# Nanobody edits against a putative Se/S carrier protein-like domain

The target was a putative Se/S carrier protein-like domain-containing protein from Bacillota, and the binder was a 122-residue nanobody.

Target sequence: MCFYVSSVTNAMRGKAVLEQNRICSYISRSTDDTIKNGCGYCLLVTSDFEKAEALLRSVGIRIRGSKQMNDAL

Starting nanobody: QVQLQESGGGLVQAGDSLRLSCTTSGSPLSNLAMGWFRQAPGEEREFGASILWSGDTYYADSVKGRFTISRDNAKNTVYLQMNSLKAEDTAVYYCAALEEVSYNRNRPKMYWGQGTQVTVSS

This is the structural model for those sequences.
């Protein structure tokens, strides 16, 4: 599951809160074309998606959208 | 590989000021987004401040107006100036870096320092 955030700062905040709660995550650029949103980032979460979303919102991180990733790389 | 080392922590009294430093190696600061996080005993690690590649800065509401993040690219050092310190600012302060995406990867790596203790007594 990819959770889209609007800034590098929110990507860093999101990874920090997820790691503190033992949820594995990766920061990735937007999976859309490389020329589209140069400031777009995704928190790629491999498990515990509902808990992860709740944690991100609980610290005030706005999630712009999410996408189910069929090949969780 | 990026390495981060915090310094400047210590014991101070409420109302005092303190400046933390974070020295980076393995990458120039111009390639890093930098941040300061803090963790009080028994609590989760909390965002404090960030400074991006552009020089733009961001702050948590709890520290806005009292803390200032800055950098010196020539010295590979990021600073956190903490003014009007309160007992609730007592925490281990961690420097963090997000590496700019390298040539064939879309997954920038995030690095952490070992932390520096700040204790504010009343």
């Amino acid at each position: 599951m990819c959770f889209y955030v609007s800034s590098v700062t929110n990507a860093m905040r999101g990874k920090a809160v997820l790691e503190q709660n033992r949820i594995c995550s990766y920061i990735s650029r937007s999976t859309d074309d490389t020329i589209k949103n140069g400031c777009g980032y995704c928190l790629l979460v491999t498990s515990d998606f509902e808990k992860a979303e709740a944690l991100l919102r609980s610290v005030g991180i706005r999630i712009r959208g999410s996408k189910q990733m069929n090949d969780a790389l | 590989q990026v390495q981060l080392q915090e310094s400047g922590g210590g014991l101070v009294q409420a109302g005092d000021s303190l400046r933390l430093s974070c020295t980076t190696s393995g990458s120039p600061l111009s390639n890093l987004a930098m941040g300061w996080f803090r963790q009080a005993p028994g609590e989760e690690r909390e965002f404090g401040a960030s400074i991006l590649w552009s020089g733009d800065t961001y702050y948590a509401d709890s520290v806005k107006g009292r803390f200032t993040i800055s950098r010196d690219n020539a010295k590979n050092t990021v600073y956190l100036q903490m003014n009007s310190l309160k007992a609730e600012d007592t925490a281990v302060y961690y420097c963090a870096a997000l590496e700019e995406v390298s040539y064939n990867r879309n997954r920038p790596k995030m690095y952490w320092g070992q932390g520096t203790q700040v204790t504010v007594s009343s």

The site comprised a target helix running from V8 to N21, the strand Y26 to R29, and nearby S7 and Y41. Nanobody framework residues F37, F47 and W112 lay against the helix, CDR2 covered V8 and T9, and CDR3 reached from M12 to the strand. Numbering is sequential along each chain, not by an antibody scheme.

All structures and outcomes here came from computation, not from binding measurements. Each mutant was built on and compared with the reference, the best design up to that point.

## A33L, A96N, V101E and M110W

With A33L in CDR1 and A96N, V101E and M110W in CDR3, the mutant was expected to bind about as well as the reference, and was not kept. Its pose differed, however. M110 had packed on target M12 and K15, whereas W110 lay on target A54 and S58. L33 also met target S58, while N96 and E101 found no steady partner.

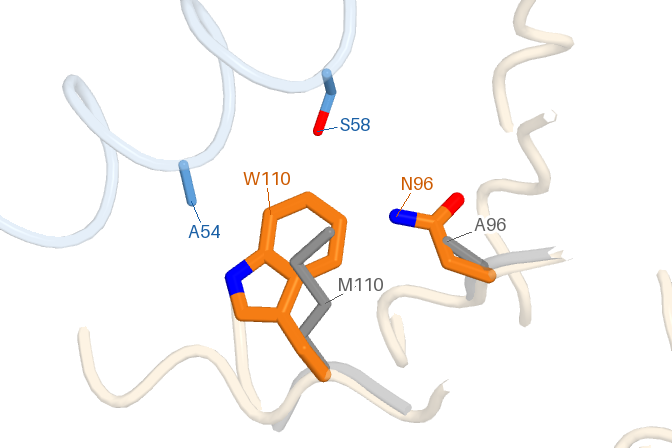
M110W and A96N near target A54 and S58, with the old binder laid onto the new pose; close-ups show old side chains gray, new ones orange and target residues blue. These views use one predicted model apiece and draw its polar contacts as dashes; the text counts only contacts that most of the models share.

## S50Y and L52W

The CDR2 pair S50Y and L52W was expected to make a far weaker binder, with no reliable pose. In the reference, S50 hydrogen-bonded to target T9 and L52 packed on target V8. Two large rings may have crowded this end of the helix.

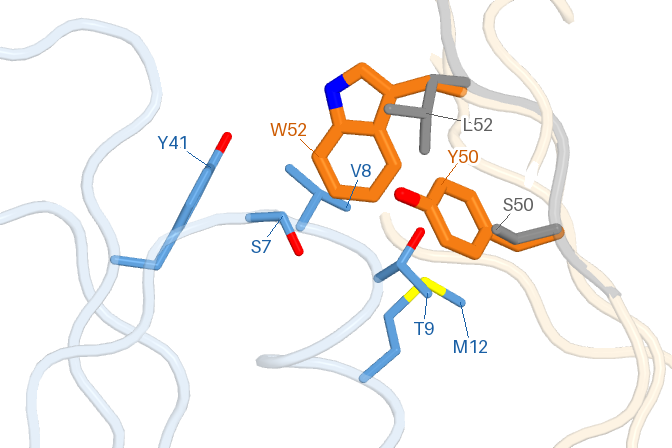
L52W and S50Y laid onto the earlier pose, near target S7, V8 and T9.

## L98K and R107S

L98K with R107S, both in CDR3, gave a much weaker predicted binder that could not be placed confidently. Lysine put a charge where leucine had covered hydrophobic target M12 and I27. Serine was probably too short to replace R107 against target S28 and the L73 backbone. Either edit could have been responsible.

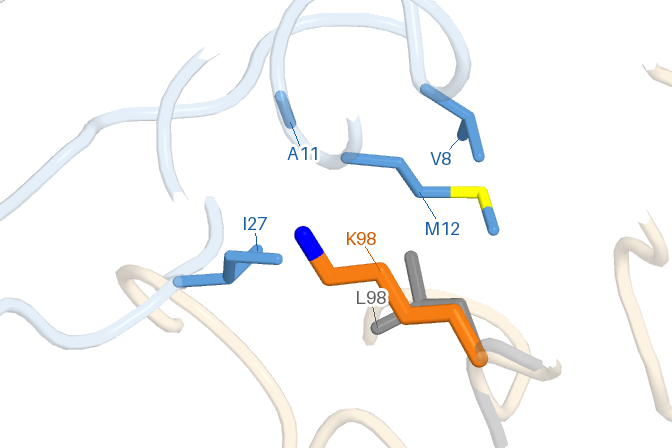
L98K laid onto the earlier pose, near target V8, M12 and I27.

## S50Y

S50Y alone was expected to weaken binding greatly, and no dependable pose emerged. Tyrosine holds its hydroxyl much farther out than serine, so it probably could not keep the bond to target T9. This edit could by itself account for the earlier result with L52W.

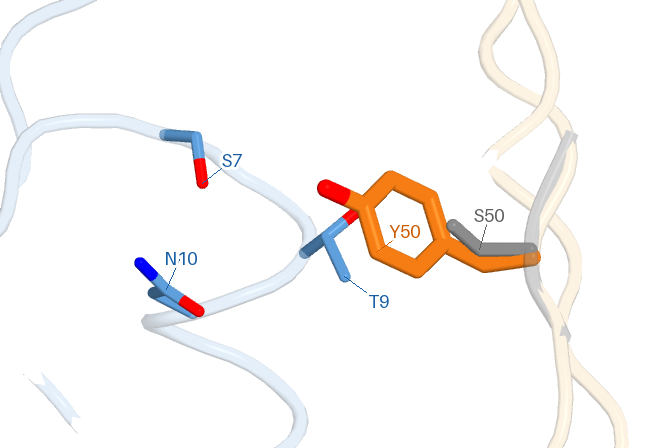
S50Y laid onto the earlier pose, near target S7, T9 and N10.

## G35L and S50N

Combining G35L in CDR1 with S50N produced a far weaker predicted binder with an uncertain pose. G35 had only grazed target M12, but may have left no room for a side chain. Asparagine, though polar, may not have matched serine's geometry at target T9.

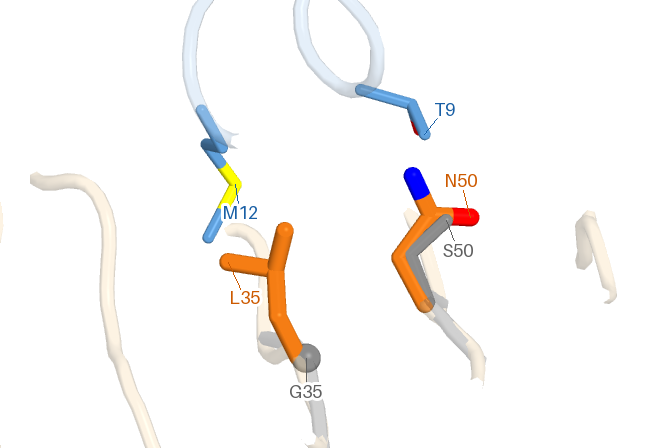
S50N and G35L laid onto the earlier pose, near target T9 and M12.

## L52Q, A96P, A97L and M110S

The mutant carrying L52Q, A96P, A97L and M110S was expected to be a much weaker binder and had no convincing pose. Polar residues replaced L52 and M110, which had packed on target V8, M12 and K15. The two alanines had only brushed target M12, but proline or leucine there may have distorted the base of CDR3.

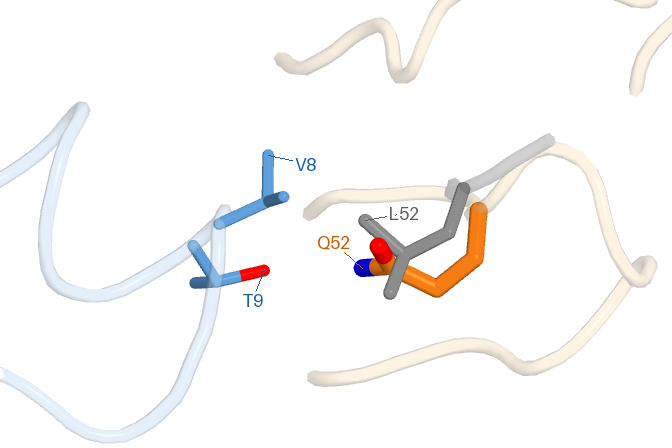
L52Q laid onto the earlier pose, near target V8 and T9.

## S50V and L98I

For S50V with L98I, predicted binding fell sharply and the pose was unresolved. Valine lacked the hydroxyl that had bonded to target T9, and isoleucine altered the shape presented to target M12 and I27. Their effects could not be separated.

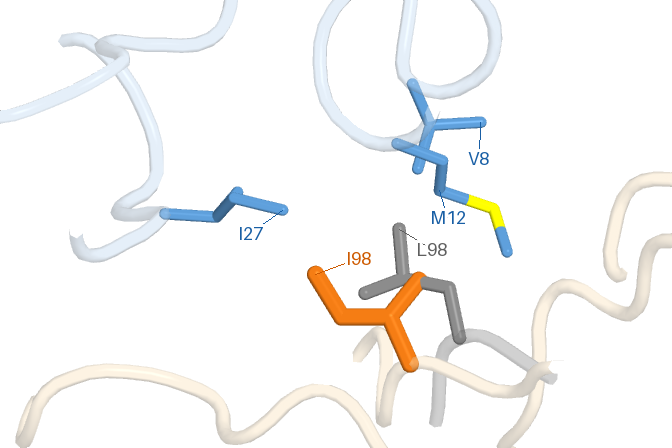
L98I with target V8, M12 and I27.

## P108A

P108A in CDR3 was expected to be a stronger binder and became the reference. Proline had packed on target I27; alanine kept that contact and added a backbone-to-backbone hydrogen bond. Proline has no backbone NH, so replacing it probably let CDR3 pair with the target strand. Nanobody R107 also settled on target Y26, and W112 gained a hydrogen bond to target E19.

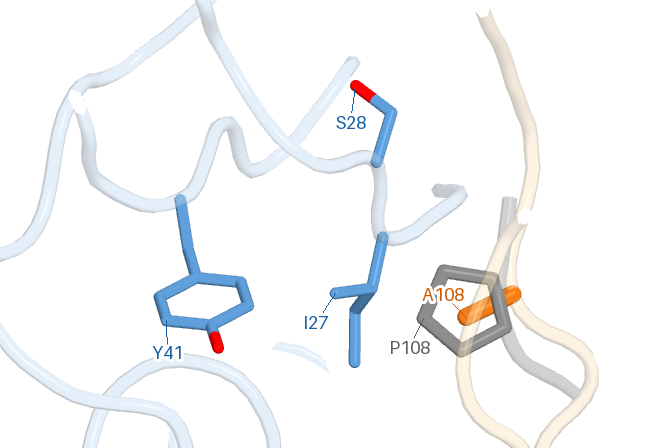
P108A with target I27, S28 and Y41.

## V101Q and M110L

A weaker binder was predicted when V101Q and M110L were added. V101 had packed on target R29 in the new reference, but glutamine made no lasting contact, and framework E44 lost its hydrogen bond to target N21. L110 retained methionine's packing on target M12 and K15, making V101Q the likelier cause, though it was not isolated.

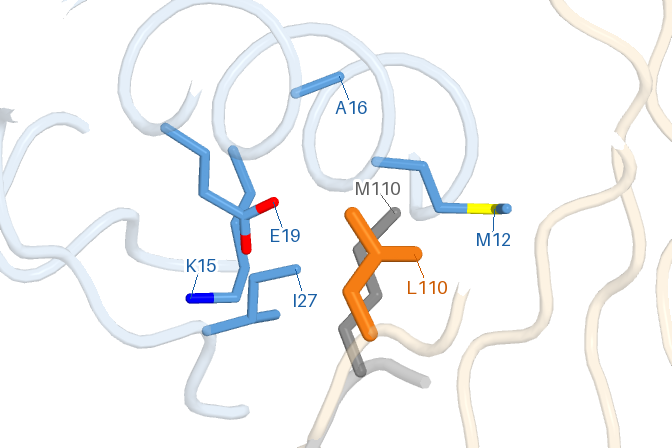
M110L with target M12, K15 and A16.

## A33F

The CDR1 edit A33F was expected to yield a weaker binder. Both alanine and phenylalanine packed on target V8, but nanobody W53 lost its contact there, perhaps displaced by the ring. New contacts elsewhere, from S50, Y103 and N106 to target T9, T31 and S28 respectively, apparently did not compensate.

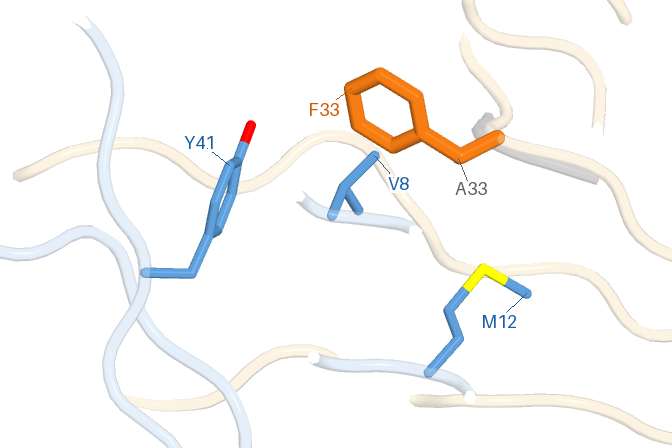
A33F with target V8, M12 and Y41.

## Y58F and L98M

Y58F in CDR2, together with L98M, lowered predicted binding strength. Either ring at nanobody position 58 only skimmed target T9. M98 kept leucine's packing on target M12 and I27 and also reached V8, so the contacts did not explain the decline.

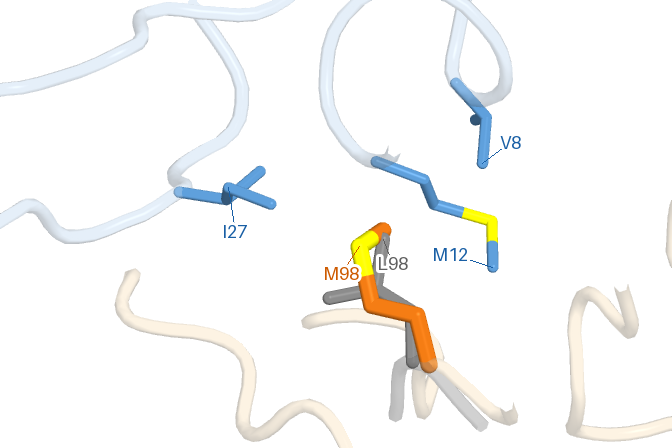
L98M with target V8, M12 and I27.

## L52F

On its own, L52F was expected to be a far weaker binder, and it lacked a trustworthy pose. Leucine had packed on target V8. Phenylalanine is also hydrophobic, so its shape may have fitted poorly within this version of CDR2.

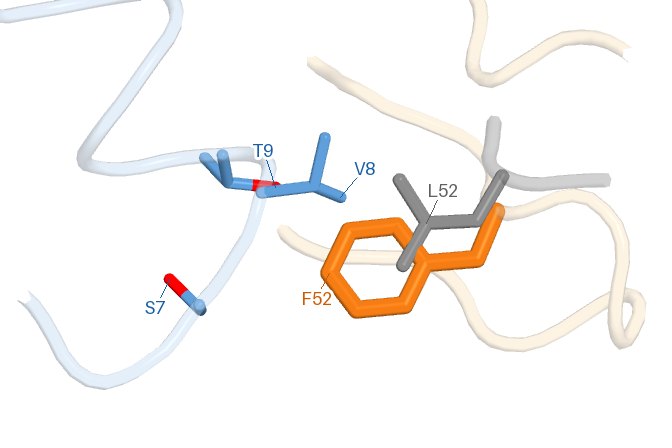
L52F laid onto the earlier pose, near target S7, V8 and T9.

## S50Y, L52Y, L98M and Y103D

S50Y, L52Y, L98M and Y103D together gave a much weaker predicted binder with no settled pose. The replaced residues had contacted target T9, V8, M12 and I27, with Y103 just grazing T31. Since S50Y alone had been as damaging, little could be inferred about the others.

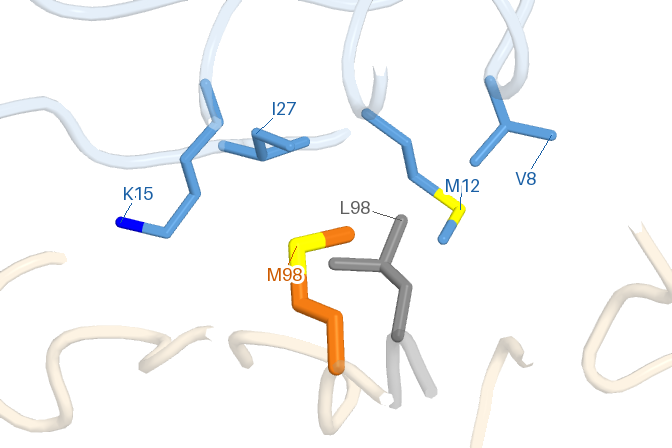
L98M with target V8, M12 and I27.

## W53T, Y103G, A108L and M110L

With W53T, Y103G, A108L and M110L, expected binding was essentially unchanged, and the reference stayed. T53 gave up packing on target V8, and G103 a marginal contact with target T31. L108 kept the backbone bond to target I27 and reached Y41, while L110 covered the same residues as methionine. At target R29, nanobody N106 gained a backbone bond and V101 lost contact. Gains and losses may have cancelled.

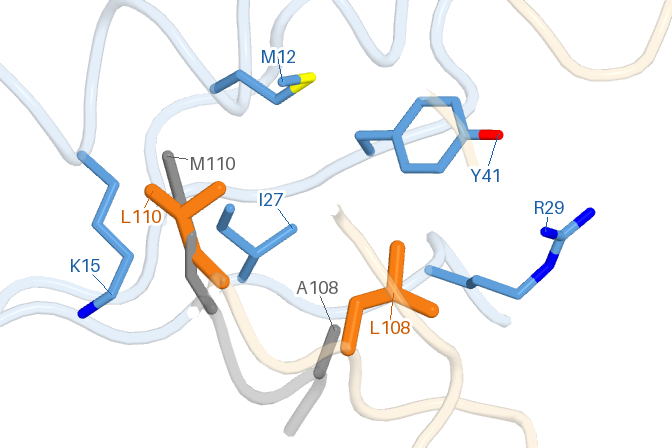
M110L and A108L with target M12, K15, I27 and Y41.

## R107W and A108L

R107W plus A108L was expected to be a stronger binder, and both edits were carried forward. Arginine had packed on target Y26, whereas tryptophan lay on S28. Leucine preserved the bond to target I27 and extended the packing to S28 and Y41. N106 again replaced V101 as a partner of target R29. Fuller coverage of the strand plausibly helped, though neither edit was tested alone.

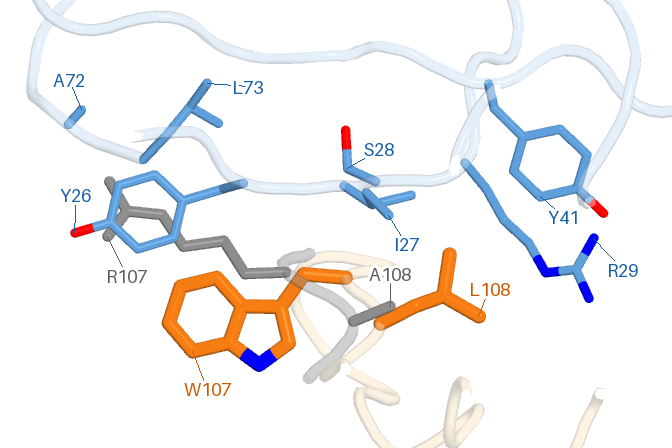
R107W and A108L with target Y26, I27, S28 and Y41.

## R105S and L108M

R105S and L108M left predicted binding about level and were not adopted. R105 had made only glancing contact with target S28, which serine lost. M108 retained the backbone bond and the packing on target I27 and Y41, exchanging S28 for R29. The position seemed to accept either hydrophobic side chain.

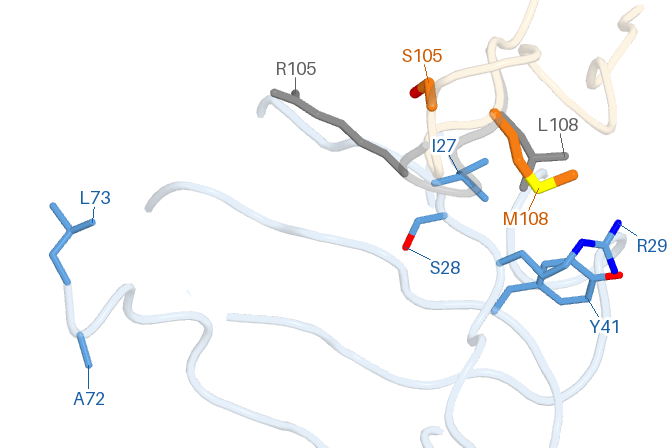
L108M and R105S with target I27, S28, R29 and Y41.

## L98I and L108R

The L98I, L108R mutant was expected to be a weaker binder. I98 still packed on target M12 and I27 but no longer on V8. R108 kept the backbone bond yet lost leucine's packing, and its charge may have been unwelcome beside target R29. Nanobody E100 lost a salt bridge and N106 a backbone bond to that arginine, despite new packing by V101 and Y103.

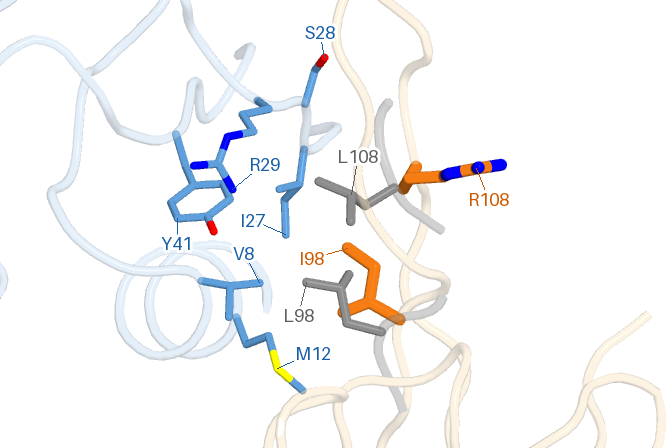
L108R and L98I with target V8, I27, R29 and Y41.

## L52W, W53T, Y58D and M110L

L52W, W53T, Y58D and M110L together made a stronger predicted binder, which became the reference. Where leucine had packed on target V8, W52 covered S7 and V8 and hydrogen-bonded to T9. D58 turned tyrosine's faint contact with target T9 into packing and a hydrogen bond. T53 left target V8, and L110 kept methionine's contacts. Nanobody E100 gained a hydrogen bond to target Y41, while N106 lost its bond to R29.

Unlike the earlier L52W mutant, this one retained S50. Shrinking W53 may also have made room, and tryptophan offered an NH that phenylalanine lacked, but no single edit could be credited.

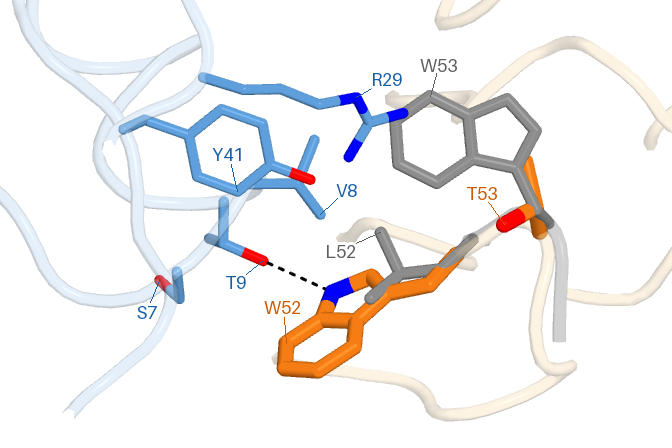
L52W and W53T with target S7, V8 and T9.

## The resulting design

The best design carried L52W, W53T, Y58D, R107W, P108L and M110L. It was expected to be a far stronger binder than the starting nanobody, although its modelled interface was only moderately confident.

Final nanobody: QVQLQESGGGLVQAGDSLRLSCTTSGSPLSNLAMGWFRQAPGEEREFGASIWTSGDTDYADSVKGRFTISRDNAKNTVYLQMNSLKAEDTAVYYCAALEEVSYNRNWLKLYWGQGTQVTVSS

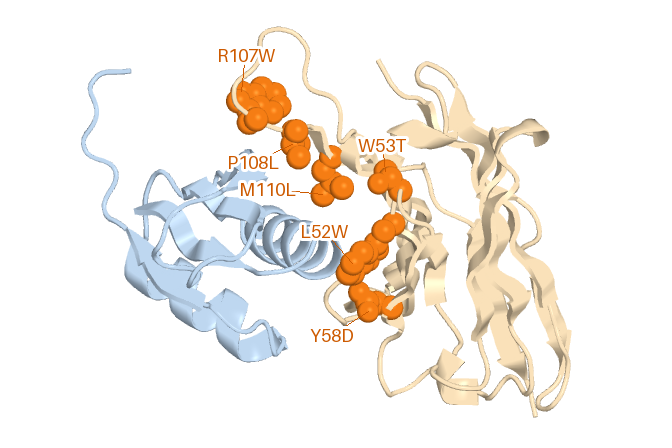
The whole final complex, with the target pale blue, the binder pale orange and side chains that differ from the start as orange spheres.

## What the target wanted from a binder

Around target S7 to T9, the predictions favored hydrogen-bonding partners: small S50, joined by W52 and D58 in combination with T53. Along the helix, they favored hydrophobic cover of target M12, R13, K15 and A16, supplied by F37, F47, L98, W112 and leucine or methionine at 110. Framework E44 and W112 added hydrogen bonds to target N21 and E19.

At the strand, the predictions favored a free backbone NH at nanobody position 108 to pair with target I27, and leucine or methionine there to reach Y41. W107 lay against the strand, and acidic E100 complemented target R29.

The predictions argued against proline at 108, tyrosine at 50, and phenylalanine at 33 or, on its own, at 52. Arginine at 108 and all tested replacements of L98 also fared poorly, though only alongside other edits.